# Interface changes in a nanobody designed against antibiotic biosynthesis monooxygenase

The target is a bacterial antibiotic biosynthesis monooxygenase.

Target sequence: MTIRVVAHVIAKPDQIEALKALTLSILEPTRQESGCIQYELHQNLQDPTDFTFIEEWESEAALEAHLQTPHLQAAMAQLDGIVAAMPDIRSYQRLG

Starting nanobody, numbered sequentially along the chain: QLQLVESGGGLVQAGGSLRLSCTASGRAIMMGWFRQGPGKEREFVASITVFDGTTYYADSVKGRFTISRDNAKNTLYLQMNSLKSEDTAVYYCAASFITAPYVERLYEYWGKGTRVTVSS

The two are predicted to dock like this:
Amino acid sequence: MTIRVVAHVIAKPDQIEALKALTLSILEPTRQESGCIQYELHQNLQDPTDFTFIEEWESEAALEAHLQTPHLQAAMAQLDGIVAAMPDIRSYQRLG
Amino acid sequence: QLQLVESGGGLVQAGGSLRLSCTASGRAIMMGWFRQGPGKEREFVASITVFDGTTYYADSVKGRFTISRDNAKNTLYLQMNSLKSEDTAVYYCAASFITAPYVERLYEYWGKGTRVTVSS
Repeated sequence: MTIRVVAHVIAKPDQIEALKALTLSILEPTRQESGCIQYELHQNLQDPTDFTFIEEWESEAALEAHLQTPHLQAAMAQLDGIVAAMPDIRSYQRLG
Repeated sequence: QLQLVESGGGLVQAGGSLRLSCTASGRAIMMGWFRQGPGKEREFVASITVFDGTTYYADSVKGRFTISRDNAKNTLYLQMNSLKSEDTAVYYCAASFITAPYVERLYEYWGKGTRVTVSS
């Protein structure tokens, strides 16, 4: 059963470009991970501070491995001072 | 690289109270407390979502334990009241980069634990 993840990452108003660069930087390393089916970054059309990831993982084990990768750990460590609040990251089972 | 250090464990009489602390070296998405009693598997106690402060509790501690977090100090607390001998365990602080209230396997960072002994 695949796992869907939605992550909302909100920049401070004066840190939009910094967050954009940081979040873009983890796309390719993440897409190379075993078990990564989808990993896409979006910017909210009505709110340029809102950067949202839409993800799909083959299994809970693949998601566990992703959470321990150096590139994700490094990105999480750089969020302080850039984000308005810590991200809202949730996992889902697709129903339709 | 996220480091978690627990403190506040000790010996307390049944019916008493104890407050555990866990200092984190960085930010996480989810933080929680797990415990392992003598001869038992580690079990979930309580967790809190950093984003909005939503709390979750195991049925066995609901109403007696309160989890909270100080954002400025990056510190997690567990207030334990009305302690019972069944609460005797090593208590572990844990953290995750995803919202995972109950799923131990999704908590990738763990402290070394602090021992709580409840005497009758």

All structures and outcomes are computed rather than measured, with each effect drawn from a comparison of predicted interfaces.

## Round 1: T99Q

T99Q greatly underperforms the starting design, the initial reference, in silico. Binder T99 hydrogen-bonds to the backbone of target I89, partly through its own backbone, and rests against target R90. The variant cannot be placed reliably on the target. Threonine's branched side chain favors an extended backbone, so flexible glutamine may support this strand pairing less well in the starting sequence.

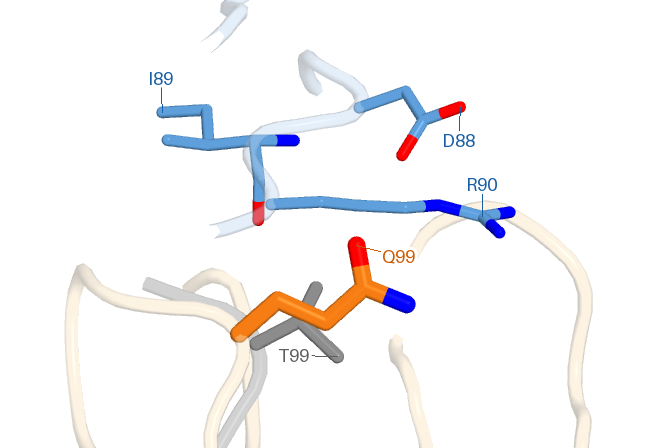
T99Q laid onto the reference pose, with the old side chain in gray, the new one in orange and target D88, I89 and R90 in blue. Each close-up shows one of several predicted models, with close polar atoms joined by dashes; some don't hold up in repeat predictions, and the text doesn't count them.

## Round 2: F51S

With F51S, the nanobody is predicted to bind much more weakly. The ring of binder F51 lies against target D88 in the reference, whereas the serine variant has no dependable binding mode. A small polar side chain probably gives up surface coverage that this version of the interface needs.

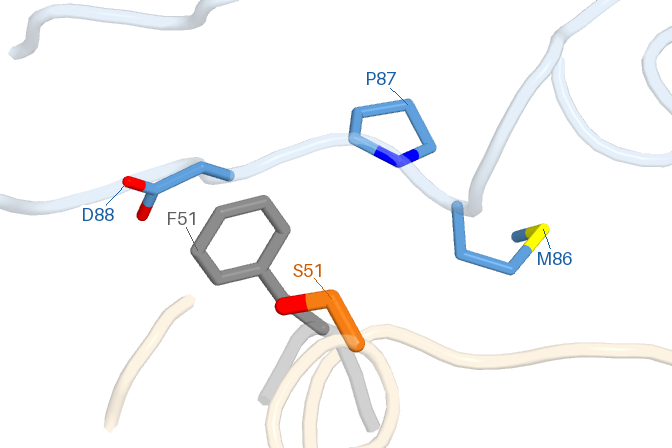
F51S superimposed on the reference pose, beside target M86, P87 and D88.

## Round 3: R27F/V103S

Predicted affinity is lower for R27F/V103S. In the reference, binder R27 leans on target M86, and binder V103 only grazes target E60. The pair removes a positive charge at one site and adds a hydroxyl at the other, but the resulting complex is uncertain, and this round cannot separate the two effects.

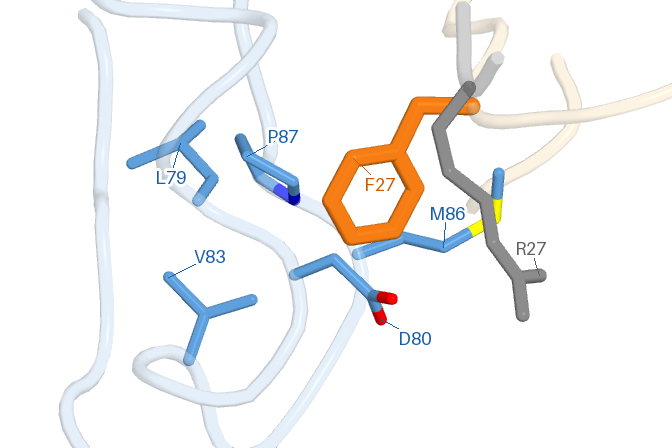
R27F with target L79, D80, V83, M86 and P87.

## Round 4: R27W

R27W underperforms in silico by a wide margin. Arginine can lay its flexible stem against target M86 while leaving its charged tip in water. A rigid, bulky indole may be unable to copy that arrangement, although the variant's placement is too doubtful to show its contacts.

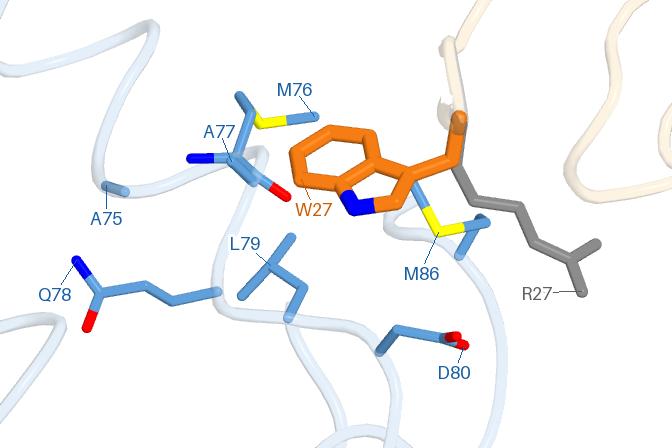
R27W laid onto the reference pose, near target residues including M76, L79, D80 and M86.

## Round 5: R27F/F97W

The R27F/F97W variant is predicted to bind far more weakly. Besides altering the contact with target M86, it enlarges binder F97, which sits against Q73 and M76 on a target helix. No reliable complex emerges. Tryptophan could crowd the helix, but the loss cannot be assigned to it while position 27 also differs.

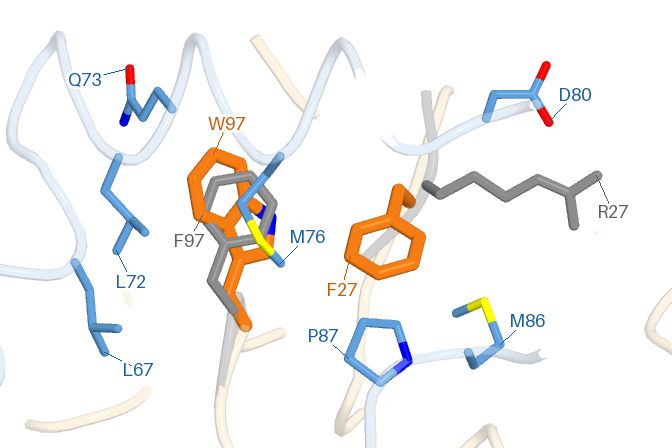
F97W and R27F with target L67, L72, Q73, M76, D80, M86 and P87.

## Round 6: L106N

L106N lowers predicted affinity sharply. Binder L106 lies against target E64, and with asparagine the nanobody has no well-defined position. Although glutamate is charged, its stem offers nonpolar surface, which plausibly suits leucine better than a polar amide of similar size.

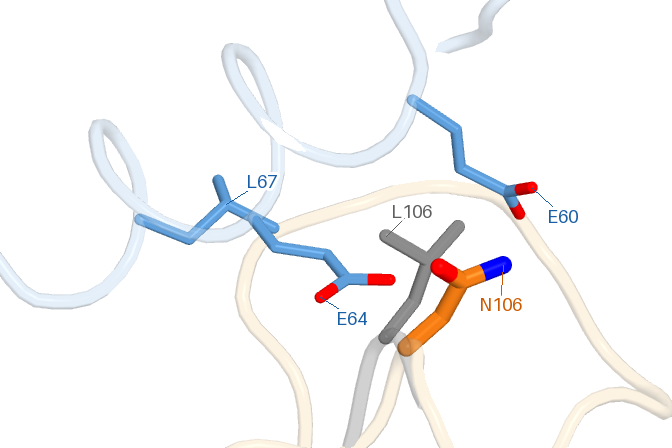
L106N overlaid on the reference pose, with target E60, E64 and L67.

## Round 7: F97L

F97L performs about as well as the reference in silico and is not carried forward. Leucine keeps the contact with target M76 but loses the one phenylalanine makes with target Q73. This suggests that hydrophobic contact with the methionine is the main contribution of binder position 97, and that an aromatic ring is optional.

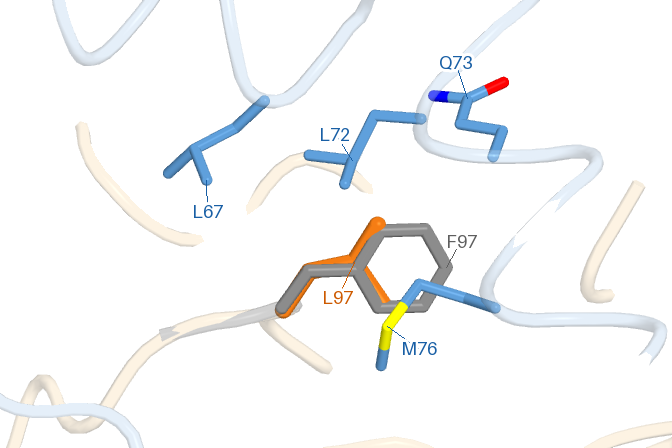
F97L beside target L67, L72, Q73 and M76.

## Round 8: R27F

On its own, R27F is predicted to bind much more weakly. No trustworthy arrangement replaces the contact between binder R27 and target M86. Together with R27W, this points to a need for arginine's flexibility or charge. R27F could therefore account for the loss in round 5, while the milder loss in round 3 hints that V103S partly offsets it.

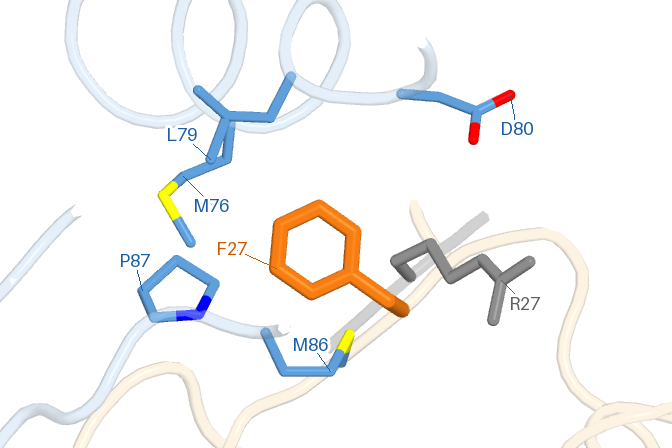
R27F with target M76, L79, D80, M86 and P87.

## Round 9: I29T

Predicted affinity is far lower with I29T. Binder I29 fits against a hydrophobic patch formed by target M76, P87 and I89, bridging a helix and the neighboring loop and strand. Threonine keeps the branching but is shorter and carries a hydroxyl, probably a poor match for this patch. The variant's own contacts remain unresolved.

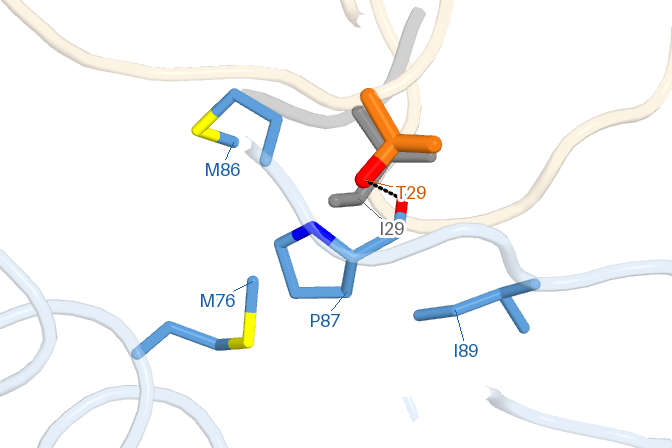
I29T among target M76, M86, P87 and I89.

## Round 10: L106G

L106G strongly underperforms in silico. Glycine removes the side chain that meets target E64 and adds backbone freedom, and the modelled complex becomes unreliable. Since asparagine also fares badly here, nonpolar bulk appears to be what this position supplies.

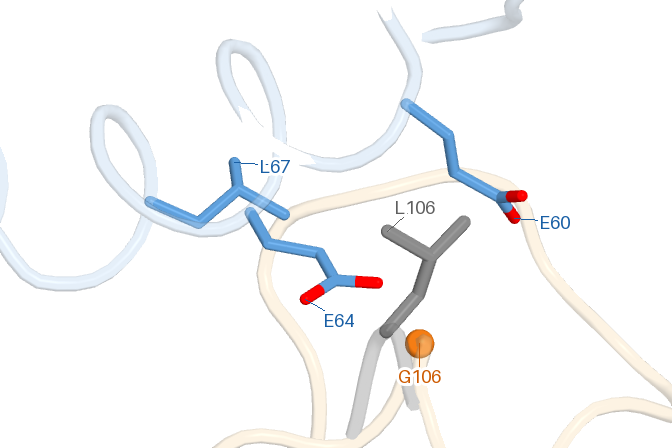
L106G laid onto the reference pose, near target E60, E64 and L67.

## Round 11: Y109S

Y109S is predicted to bind more tightly and becomes the reference. Binder Y109 hydrogen-bonds to target Q73, whereas serine makes no lasting contact with the target. Instead, binder Q1 gains a backbone hydrogen bond to target Q73, binder R105 settles against target E60, and binder L106 reaches target L67. Removing the large ring may let the nanobody seat better along the helices, outweighing the lost bond.

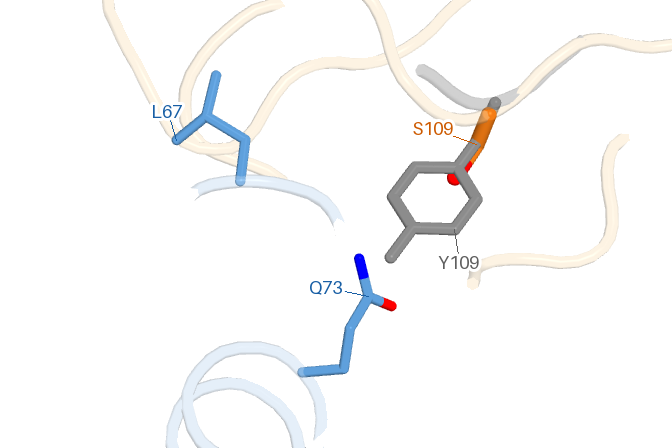
Y109S with target L67 and Q73.

## Round 12: F51W/I98M

Against the new reference, F51W/I98M has much lower predicted affinity. Binder I98 occupies a hydrophobic site made of target V5, L63, L67 and I89, and binder F51 meets target D88. Unbranched methionine may fill that site poorly, or tryptophan may be too large. With no credible placement and neither change tested alone, the cause stays open.

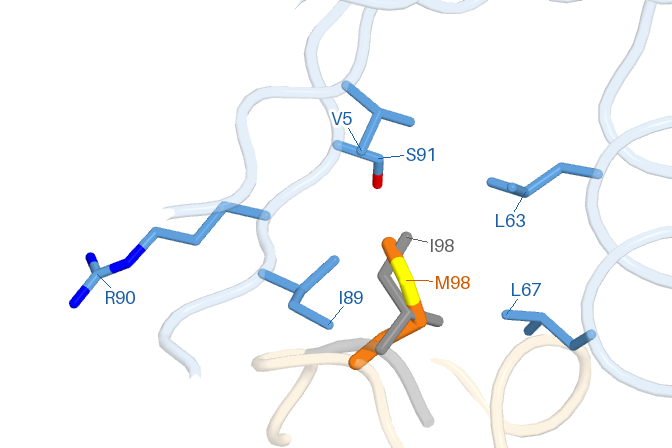
I98M among target V5, L63, L67, I89, R90 and S91.

## Round 13: S96G

S96G underperforms the reference in silico. Binder S96 only brushes target L67, and glycine has no consistent contact, but the effects spread along the loop. Binder T99 gains a hydrogen bond to target D88, while binder I98 loses target V5 and binder L106 loses target L63 and L67. Serine may thus help hold the loop in a shape that presents its hydrophobic side chains.

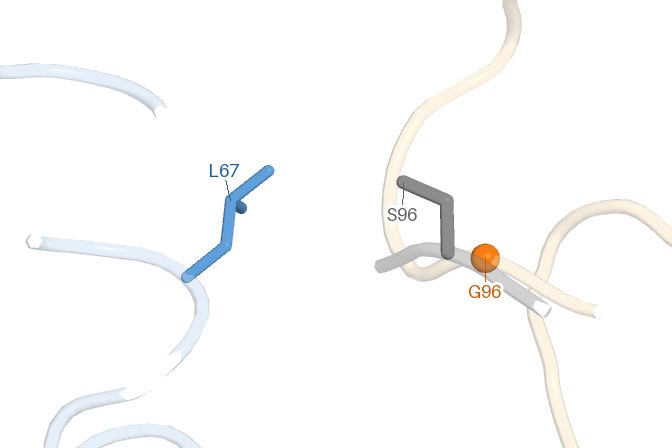
S96G next to target L67.

## Round 14: T99Q

T99Q, now made alongside S109, outperforms the reference in silico and is carried forward. Glutamine preserves the hydrogen bonding to the backbone of target I89, trades packing against target R90 for packing against I89, and adds a hydrogen bond to target D88.

The same change is strongly unfavorable in round 1, and the two backgrounds differ only by Y109S. The altered seating with serine may allow the longer side chain to lie along the target strand.

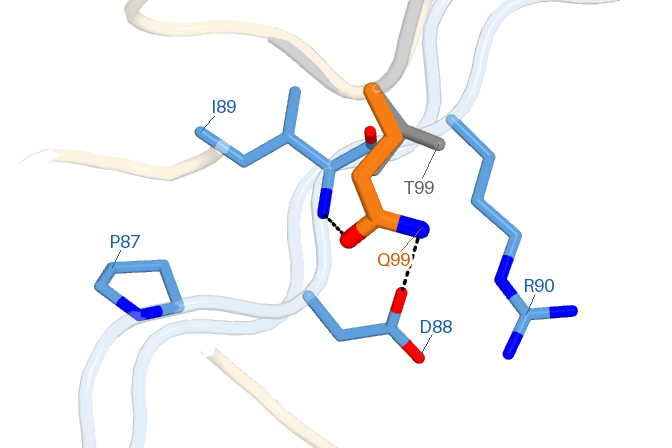
T99Q with target P87, D88, I89 and R90.

## Round 15: V103N/E108A

Predicted affinity is higher with V103N/E108A, and both changes enter the reference. Where valine scarcely reaches target E60, binder N103 forms a hydrogen bond to it. Binder position 108 stays in marginal contact with target L67, Q68 and Q73. The gain comes even though binder Q99 loses its bond to target D88 and binder R105 loses packing against target E60 and A61.

An amide donor suits a glutamate partner, and removing a negative charge may also help near this acidic surface. Neither change is isolated, so either or both could be responsible.

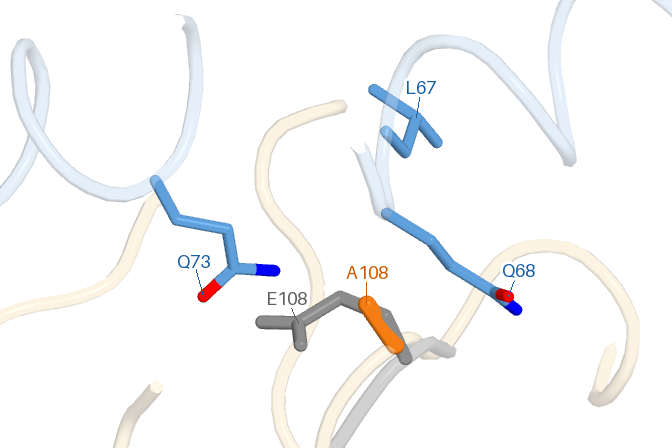
E108A near target L67, Q68 and Q73.

## Round 16: N103D

The N103D variant is predicted to bind far more weakly. The hydrogen bond from binder N103 to target E60 disappears, and aspartate finds no stable partner on the target. The two side chains are nearly the same size, so the likely cause is the replacement of a hydrogen-bond donor with a negative charge that the glutamate repels.

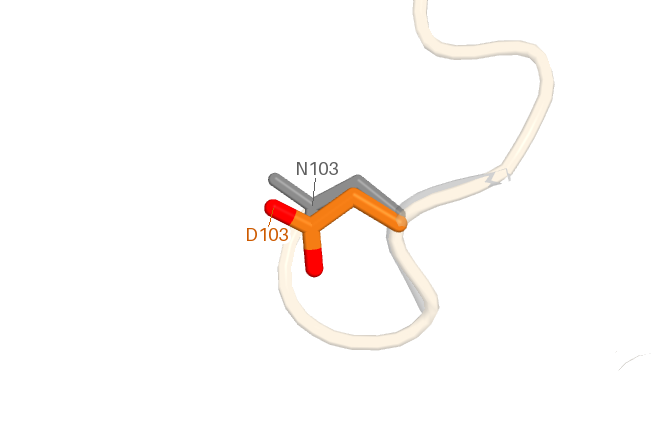
N103D with the earlier binder laid onto the new pose and no target residue close enough to be drawn.

## Round 17: R105K

R105K leaves predicted affinity essentially unchanged, and the reference keeps arginine. Binder R105 forms salt bridges with target E60 and E64, whereas lysine only skims them. Retaining a positive charge near the acidic pair may matter more than the exact geometry of those bridges.

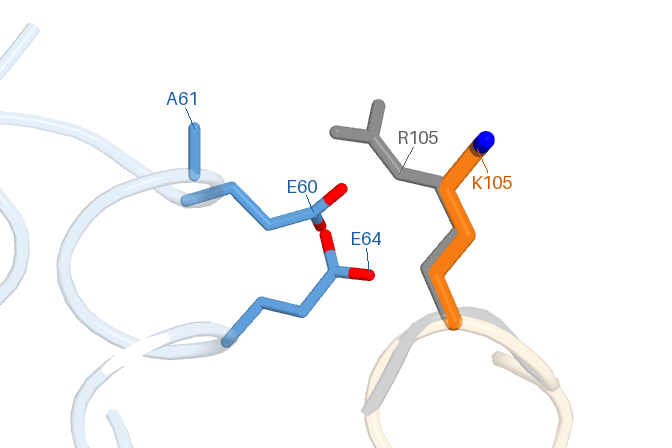
R105K with target E60, A61 and E64.

## Round 18: F51S/Q99Y

F51S/Q99Y roughly matches the reference in silico and is not adopted. Serine gives up the contacts of binder F51 with target P87 and D88, and only lightly touches target M86. Binder Y99 keeps the backbone pairing with target I89, loses glutamine's other contacts there, and lies against target R90. Elsewhere, binder I98 gains packing with target R90 and binder R105 with target E64, while binder V50 leaves target M86 and binder L106 leaves target E64.

F51S alone is very costly in round 2, so either tyrosine or the changes adopted since then appear to compensate.

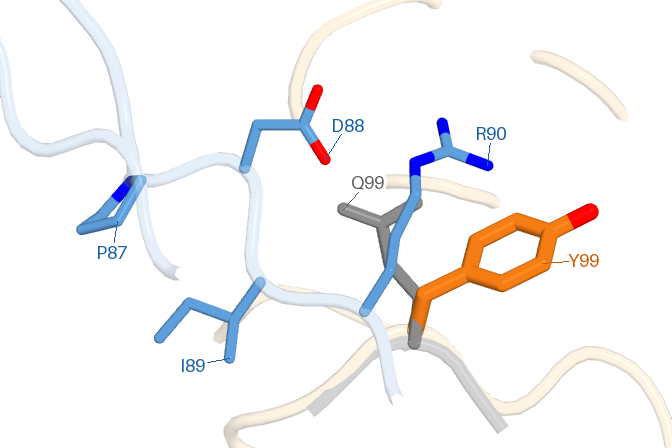
Q99Y beside target P87, D88, I89 and R90.

## Round 19: L106G

L106G, repeated in the current reference, again gives much lower predicted affinity. Binder L106 by now covers target L63, E64 and L67, and without its side chain the nanobody has no convincing placement. The improvements elsewhere do not seem to replace this nonpolar contact with the helix.

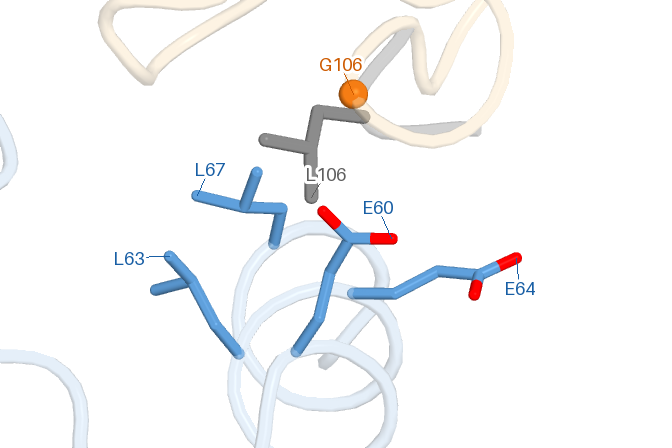
L106G superimposed on the reference pose, with target E60, L63, E64 and L67.

## Final design: T99Q/V103N/E108A/Y109S

The best design is the reference set in round 15, which is predicted to bind far more tightly than the starting nanobody.

Final sequence: QLQLVESGGGLVQAGGSLRLSCTASGRAIMMGWFRQGPGKEREFVASITVFDGTTYYADSVKGRFTISRDNAKNTLYLQMNSLKSEDTAVYYCAASFIQAPYNERLYASWGKGTRVTVSS

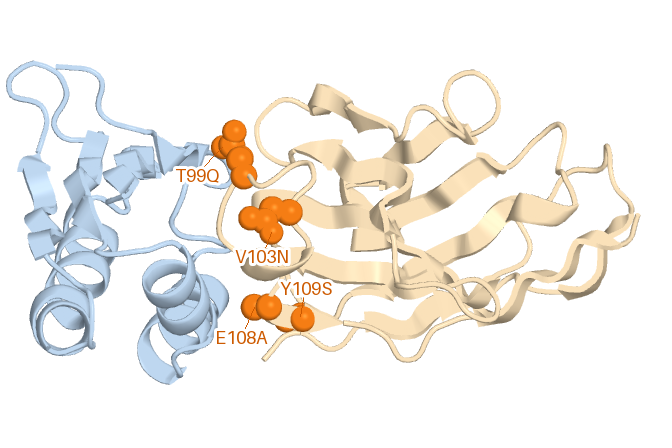
The whole final complex, with the target in pale blue, the binder in pale orange and side chains that differ from the start as orange spheres.

The predictions favor a hydrophobic center. Binder I29 covers target M76, P87 and I89, binder I98 sits among target V5, L63, L67 and I89, and binder L106 lies along target L63, E64 and L67. Either phenylalanine or leucine serves at binder position 97, against target M76. Binder R27, V50 and F51 cover target M86 to D88, although the need for F51 depends on the surrounding sequence.

Around that center, the models favor backbone pairing between binder position 99 and target I89, with glutamine preferred to threonine once position 109 is serine. The target's acidic E60 and E64 are best matched by a neutral hydrogen-bond donor at binder position 103 and a positive side chain at 105, and alanine is accommodated at 108.

The changes to avoid, by these predictions, are aromatic rings at binder position 27, a polar replacement at 29 or 106, glycine at 96 or 106, a negative charge at 103, and the F51W/I98M combination.